The surface that this binder covers, on a Fic/DOC family protein from Actinomycetes, is built from helices and the loops between them. Leucine, valine and phenylalanine side chains give it greasy patches, with arginines and acidic residues scattered around them.

Target sequence: MAEDIRDFDGALDPARARGLLAALERVRADAERGATLDVELLRGWQRHVLGTARPPEFRTQPAFAKEGRKRYGIGPDTRARLDACLAESASGAGRPRLTARAARAYLDVCFFHPFDDGNARAAFLTLVFVLARERVPLRHVGLLRRVSFQAGDPEGALVFARFVENAAG

The starting design was a 69-residue minibinder with three helices: MKFKNYRDLLIDDSKEIKGKKALEVFKMLFNFLIKGNISYEELVEVAKSFGFTEDEIKILIDKYLKELK

Predicted structure:
Amino acid sequence: MAEDIRDFDGALDPARARGLLAALERVRADAERGATLDVELLRGWQRHVLGTARPPEFRTQPAFAKEGRKRYGIGPDTRARLDACLAESASGAGRPRLTARAARAYLDVCFFHPFDDGNARAAFLTLVFVLARERVPLRHVGLLRRVSFQAGDPEGALVFARFVENAAG
Amino acid sequence: MKFKNYRDLLIDDSKEIKGKKALEVFKMLFNFLIKGNISYEELVEVAKSFGFTEDEIKILIDKYLKELK
Repeated sequence: MAEDIRDFDGALDPARARGLLAALERVRADAERGATLDVELLRGWQRHVLGTARPPEFRTQPAFAKEGRKRYGIGPDTRARLDACLAESASGAGRPRLTARAARAYLDVCFFHPFDDGNARAAFLTLVFVLARERVPLRHVGLLRRVSFQAGDPEGALVFARFVENAAG
Repeated sequence: MKFKNYRDLLIDDSKEIKGKKALEVFKMLFNFLIKGNISYEELVEVAKSFGFTEDEIKILIDKYLKELK
């Protein structure tokens, strides 16, 4: 895991790799103690991802990605809806399967886009947390770091879930 | 992409996908391969998890490469 992050994120920016690795240490600790998966937990990780003194706030304005082709709305219930989705994926009675729940949690973070920056990294950390809470390690994360989820591709979720299944094993 | 589309697709996490959905999945993997985001070996591993055989993978790769020309 750490080597793959240094290879991909470190090639973009060494500070990016250090921040993500620091966040991952926190993710593992939070999973071990059985922390509640919610936006507050994500904010705690995001502080390390972005290297800020305080946990970043949930965004208050619409956001744009993919050179403006993707718009992320914001409303009074957006945070509460993400919290509900995260709670759903963190607790599972075997359906959907764990790797599908982890993929769902990742995609929910991508969909709701809670922060002004670093949402793909926040989504990745959330996926790691869901797996780590069930004591499932990721063998290789290079593919998960290299591949971005494509907006407008509904089958992209199935492909991503298979990437997670293949990495989790 | 709507909120429910990806969540509905993950409700049944069956390993096999049939018909039109299988080809859409493969085309997405092919695009990742061409962009350099995944290796051929990574494509084969994931495509097999969706039920493609190695022979089918070779045929589809050849087909989509010809369509780029």

Every structure and every change in binding described here was predicted by computation, and none was confirmed by measurement. Each round edited the binder that was the best design so far and was judged against it.

Round 1 changed Val46 to Lys, and predicted affinity decreased sharply. The valine, in the binder's third helix, had rested against the target's Phe163, while the variant could not be placed on the target with confidence. A charged side chain probably suited that greasy spot badly. The edit was dropped.

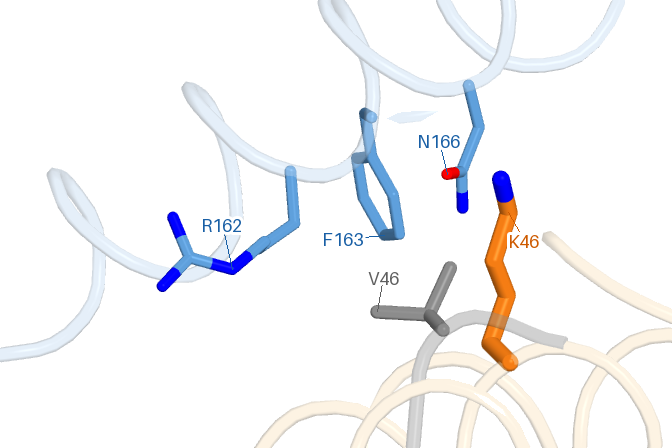
Val46 to Lys, laid onto the earlier pose near target Arg162, Phe163 and Asn166, with the old side chain gray, the new one orange and the target's residues blue. Dashes in these pictures mark polar contacts in a single prediction; the text counts only contacts that most of the models share.

In round 2, Leu9 to Ile left computed binding about the same. Both side chains reached from the first helix to the target's Pro154 and Leu158, suggesting that this patch was indifferent to where the chain branched. Leucine stayed.

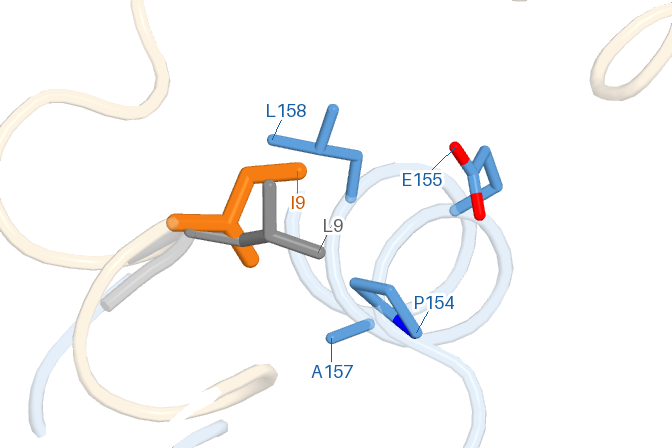
Leu9 to Ile, with target Pro154, Glu155, Ala157 and Leu158.

Round 3 tried Tyr6 to Leu, which was predicted to impair binding. From the first helix, the tyrosine had lain against the target's Leu107, Asp108 and Phe111 and hydrogen-bonded to Asp108. The variant had no reliable pose, so the likely cost of losing the ring and its hydroxyl could only be inferred. Tyrosine was retained.

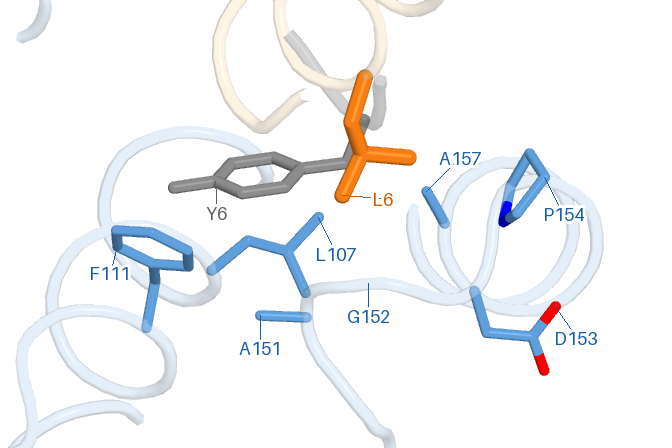
Tyr6 to Leu, with nearby target residues including Leu107, Phe111 and Pro154.

Ser14 to Asn, in round 4, made no appreciable difference to predicted affinity. Serine, in the loop after the first helix, had only grazed the target's Arg162. Asparagine hydrogen-bonded to that arginine through its backbone, a bond that needs no particular side chain. The edit was not adopted.

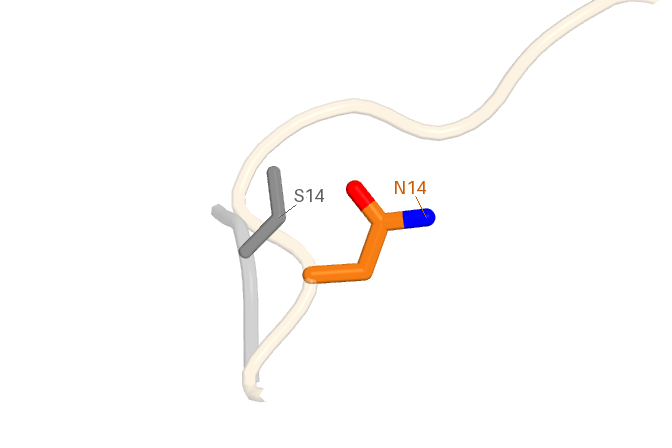
Ser14 to Asn, with no target residue close enough to be drawn.

Round 5 combined Lys15 to Glu, Val46 to Leu and Phe50 to Gln, and the modelled interaction got weaker. Lys15 had formed a salt bridge with the target's Glu165, Val46 had touched its Phe163, and Phe50 had covered its Leu158, Val159 and Arg162. No dependable pose emerged for the variant. Reversing a charge or making a greasy contact polar could each have hurt, but the effects could not be separated, and all three edits were discarded.

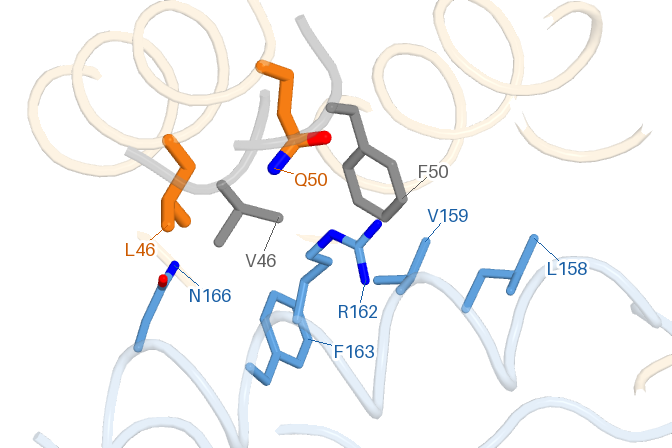
Val46 to Leu and Phe50 to Gln, laid onto the earlier pose near target Leu158, Val159, Arg162, Phe163 and Asn166.

Round 6 changed Asn37 to Glu, and computed binding went up substantially. In the loop between the second and third helices, asparagine had made backbone-mediated hydrogen bonds with the target's Arg146. Glutamate lay against that arginine and formed a salt bridge, a plausible source of the gain. The wider interface also rearranged: the binder's Tyr6 added hydrogen bonds to the backbone of the target's Leu107 and Asp108, while the binder's Leu29 left the target's Phe163. This became the best design so far.

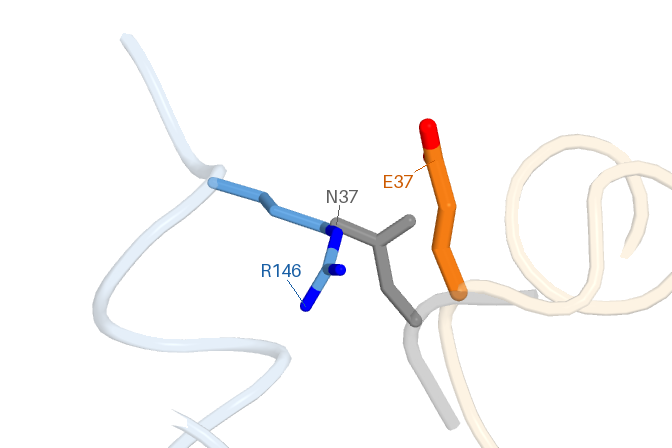
Asn37 to Glu beside target Arg146, with the old binder laid onto the new pose.

Round 7 brought together Met1 to Arg, Tyr6 to Phe and Ser49 to Tyr, giving a much poorer predicted binder. Methionine had nestled among the target's Leu107, Phe149, Gly156 and Ala157, whereas arginine found no lasting partner. Phe6 still touched the target's Leu107 and Asp108 but, lacking a hydroxyl, lost the tyrosine's hydrogen bonds. Tyr49, in the third helix, traded serine's bonds to the target's Arg162 and Asn166 for contact with its Glu165. Any of these losses might have mattered, and no edit was kept.

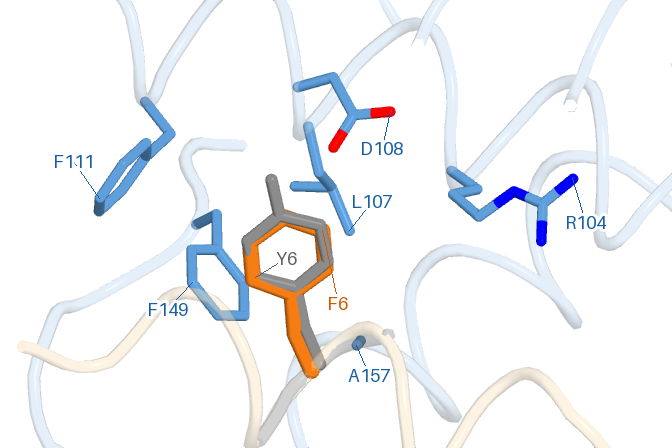
Tyr6 to Phe, with nearby target residues including Leu107, Asp108, Phe111 and Phe149.

With Ile11 to Val, Lys15 to Leu and Glu42 to Phe in round 8, the modelled interaction got far weaker. Val11 touched the target's Pro96, where isoleucine had made a backbone hydrogen bond to its Arg95. Leu15 met the target's Leu158, as lysine had. Phe42, in the third helix, lay on the target's His140 and Leu143 without glutamate's hydrogen bond to the histidine. These modest changes did not clearly explain so large a drop. The set was rejected.

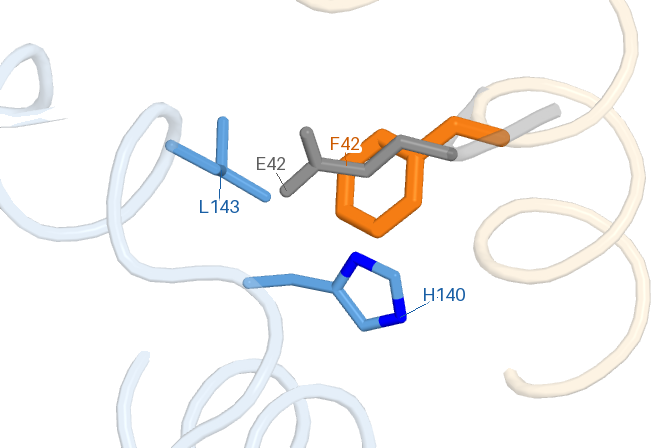
Glu42 to Phe, with target His140 and Leu143.

Round 9 made the edits Tyr6 to Phe, Leu10 to Met and Met28 to Ala, and predicted affinity decreased markedly. Phe6 again lacked the hydrogen bonds and held only the target's Leu107. Met10 kept leucine's contacts with the target's Ala103 and Arg104, exchanging its Ala157 for Ala100 and Ala161. In the second helix, Ala28 touched the target's Glu155 where methionine had reached Phe163. The missing hydroxyl was a reasonable suspect, though it was never tested alone. None of these went forward.

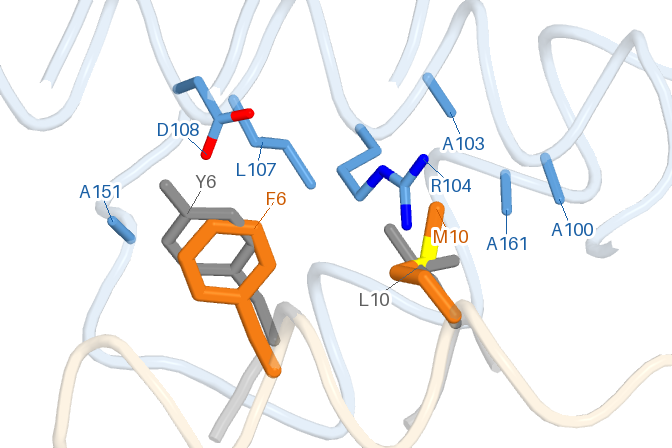
Tyr6 to Phe and Leu10 to Met, with target residues including Ala100, Ala103, Arg104, Leu107 and Asp108.

In round 10, Glu42 to Gln was predicted to leave binding essentially unchanged. Glutamine only brushed the target's His140, to which glutamate had hydrogen-bonded. That bond and the negative charge therefore seemed to contribute little, and their loss was an unlikely explanation for round 8. Glutamate remained.

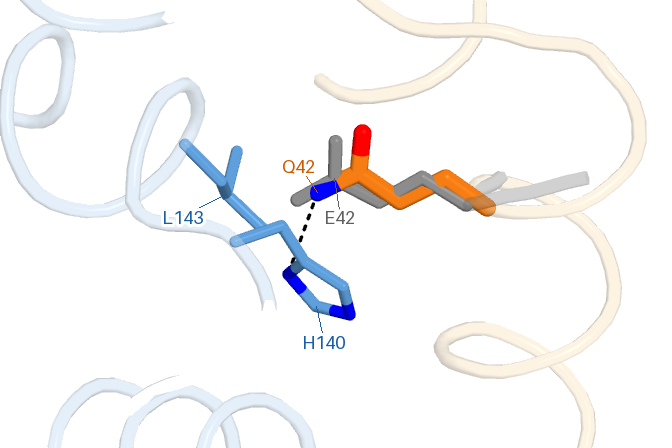
Glu42 to Gln, with target His140 and Leu143.

Round 11 changed Tyr6 to Val, and computed binding went down steeply. Valine touched only the target's Gly152, giving up the contacts with Leu107, Asp108 and Phe111 and the hydrogen bonds. Together with the leucine and phenylalanine variants, this suggested a site that favored a long aromatic side chain with a polar tip. Tyrosine stayed.

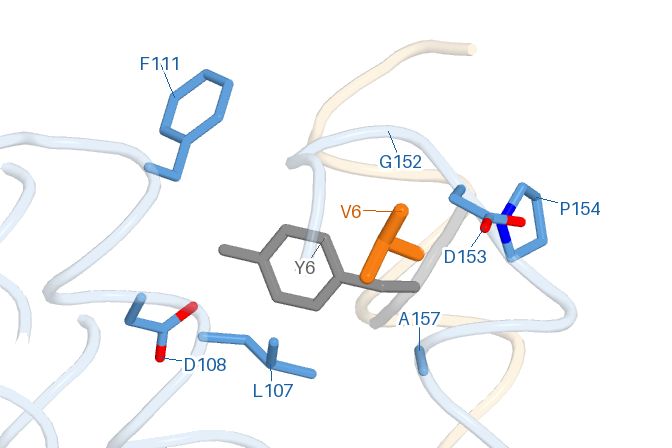
Tyr6 to Val, with target residues including Leu107, Asp108, Phe111 and Gly152.

Ser49 to Asp, the edit in round 12, was predicted to impair binding severely. Aspartate still touched the target's Arg162 but formed no salt bridge, and serine's hydrogen bonds to that arginine and to the target's Asn166 disappeared. A nearby opposite charge was apparently not enough. Since tyrosine had lost the same bonds, the position may have favored a small, neutral side chain. Serine was kept.

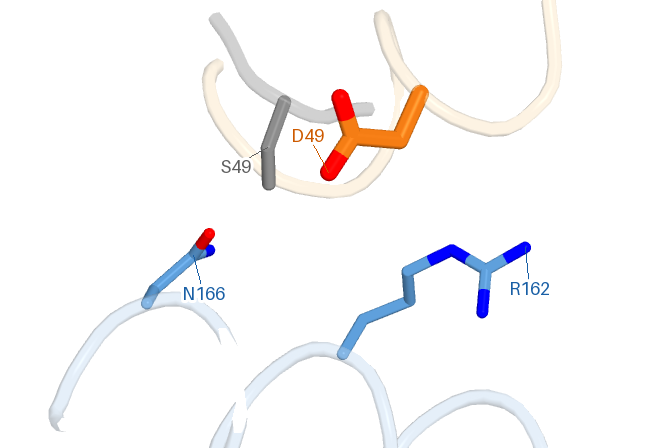
Ser49 to Asp, with target Arg162 and Asn166.

Round 13 changed Met28 to Gln, and the modelled interaction got stronger. Methionine had leaned on the target's Phe163. Glutamine instead lay along the target's Val147 and Ser148 and hydrogen-bonded to the Ser148 backbone. Its amide probably suited the exposed backbone of that loop, offering a bond that neither the methionine nor the alanine side chain could make. The edit joined Glu37 in the best design so far.

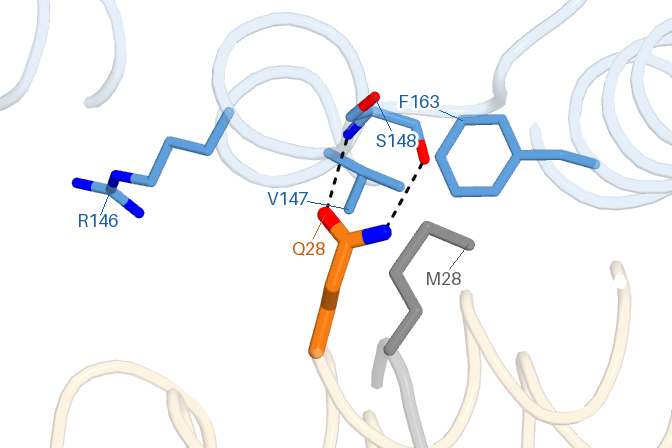
Met28 to Gln, with target Arg146, Val147, Ser148 and Phe163.

Round 14 combined Arg7 to Lys, Ile17 to Leu and Ala22 to Lys, and predicted affinity decreased greatly. Lys7 preserved arginine's salt bridges from the first helix to the target's Glu88 and Asp108. Leu17, in the loop, kept the target's Leu158 and Val159 but swapped its Arg162 for Glu155. Lys22, in the second helix, made no stable contact where alanine had made hardly any. The binder's Tyr6 also slipped off the target's Phe111, but the contacts pointed to no single cause. All three edits were abandoned.

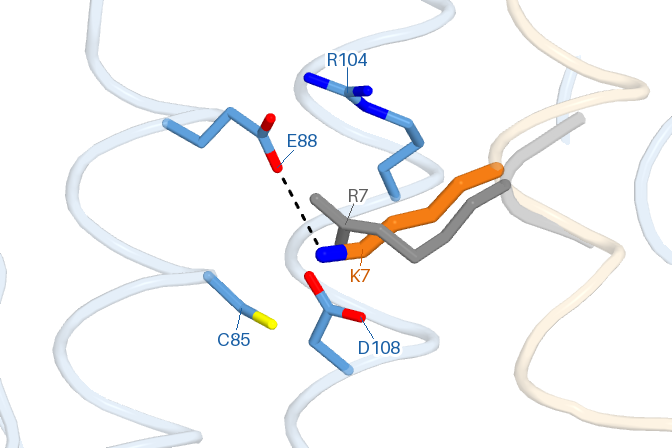
Arg7 to Lys, with target Cys85, Glu88, Arg104 and Asp108.

Leu10 to Ala, Ile11 to Tyr and Ile17 to Val came together in round 15 and yielded a better predicted binder. Ala10 gave up leucine's contacts with the target's Arg104 and Ala161. Isoleucine 11 had by then no persistent partner, but tyrosine lay on the target's Ala100 and Ala161 and made a backbone hydrogen bond to its Arg97. Val17 retained the target's Leu158 and Arg162 while releasing Val159. Shrinking one side chain may have made room for the neighboring ring, although no edit could be credited individually. All three were carried forward.

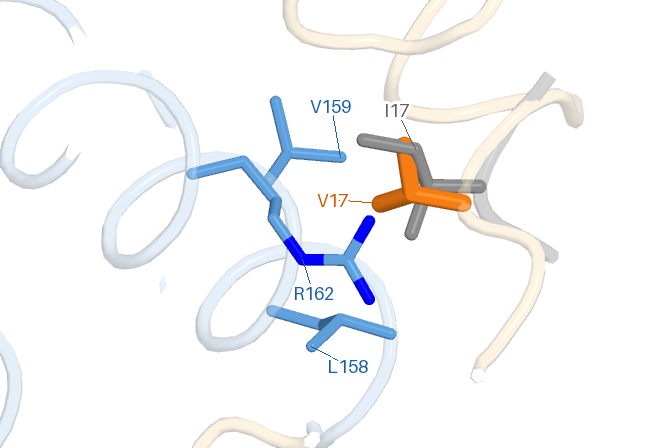
Ile17 to Val, with target Leu158, Val159 and Arg162.

Round 16 introduced Leu9 to Ala, Asp12 to Ser and Ser14 to Glu, and computed binding went up. Ala9 touched the target's Pro154, where leucine had touched its Ala157 and Leu158. Ser12 kept aspartate's backbone hydrogen bond to the target's Arg162. Glu14 added its own backbone bond to that arginine and lay against the target's Leu158. The binder's Ala10 also met the target's Arg104, so the first helix may have settled differently. The three were kept as a group, their separate contributions unknown.

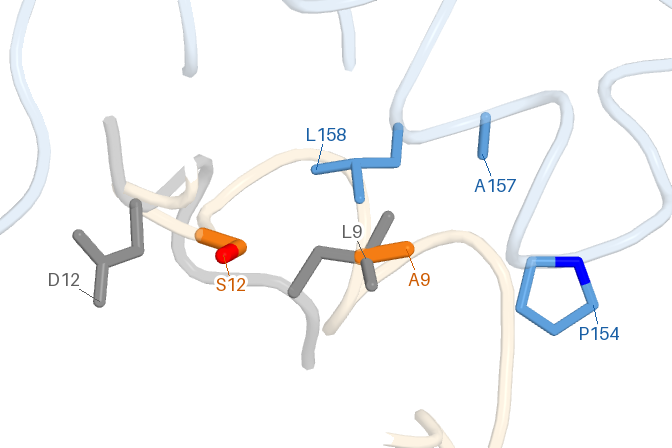
Leu9 to Ala and Asp12 to Ser, with target Pro154, Ala157 and Leu158.

In round 17, Phe3 to Trp left the modelled interaction about as strong as before. Near the binder's N-terminus, phenylalanine had skimmed the target's Pro154 and Leu158. The larger ring rested on Leu158, but the binder's Gln28 lost touch with the target's Val147, perhaps offsetting any benefit. The edit was not taken up.

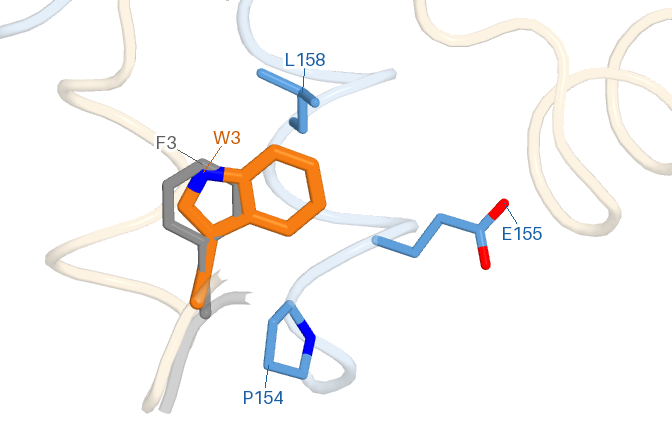
Phe3 to Trp, with target Pro154, Glu155 and Leu158.

The best design overall came from round 16 and carried Ala9, Ala10, Tyr11, Ser12, Glu14, Val17, Gln28 and Glu37. It was a far better predicted binder than the starting design, with a confidently modelled interface.

Final sequence: MKFKNYRDAAYSDEKEVKGKKALEVFKQLFNFLIKGEISYEELVEVAKSFGFTEDEIKILIDKYLKELK

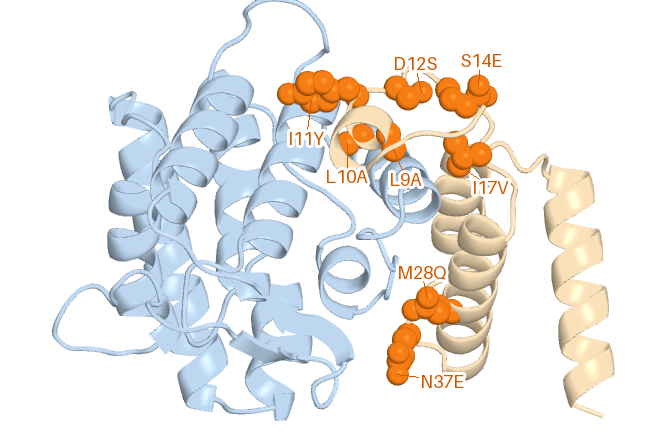
The whole final complex, with the target pale blue, the binder pale orange and the side chains that differ from the start as orange spheres.

For this target, the predictions most clearly favor tyrosine at binder position 6, covering the target's Leu107 and Phe111 and bonding to its Asp108; glutamate at 37, facing the target's Arg146; and glutamine at 28, reaching the backbone of the target's Ser148. They also favor nonpolar valine at 46, against the target's Phe163, and small, neutral serine at 49, beside its Asn166.

With support only from grouped edits, they favor alanines at binder positions 9 and 10, tyrosine at 11 against the target's Pro96, Ala100, Arg101 and Arg104, and a loop carrying Ser12, Glu14 and Val17 along the target's Arg162. The binder's Arg7, paired with the target's Glu88 and Asp108, and its Phe50, on the target's Val159 and Phe163, also carried the modelled interface, though neither was tested alone. Binder positions 3 and 42 tolerated conservative changes. The predictions argue against shortening Tyr6, putting lysine at 46 or aspartate at 49, and assuming that an added contact will strengthen binding.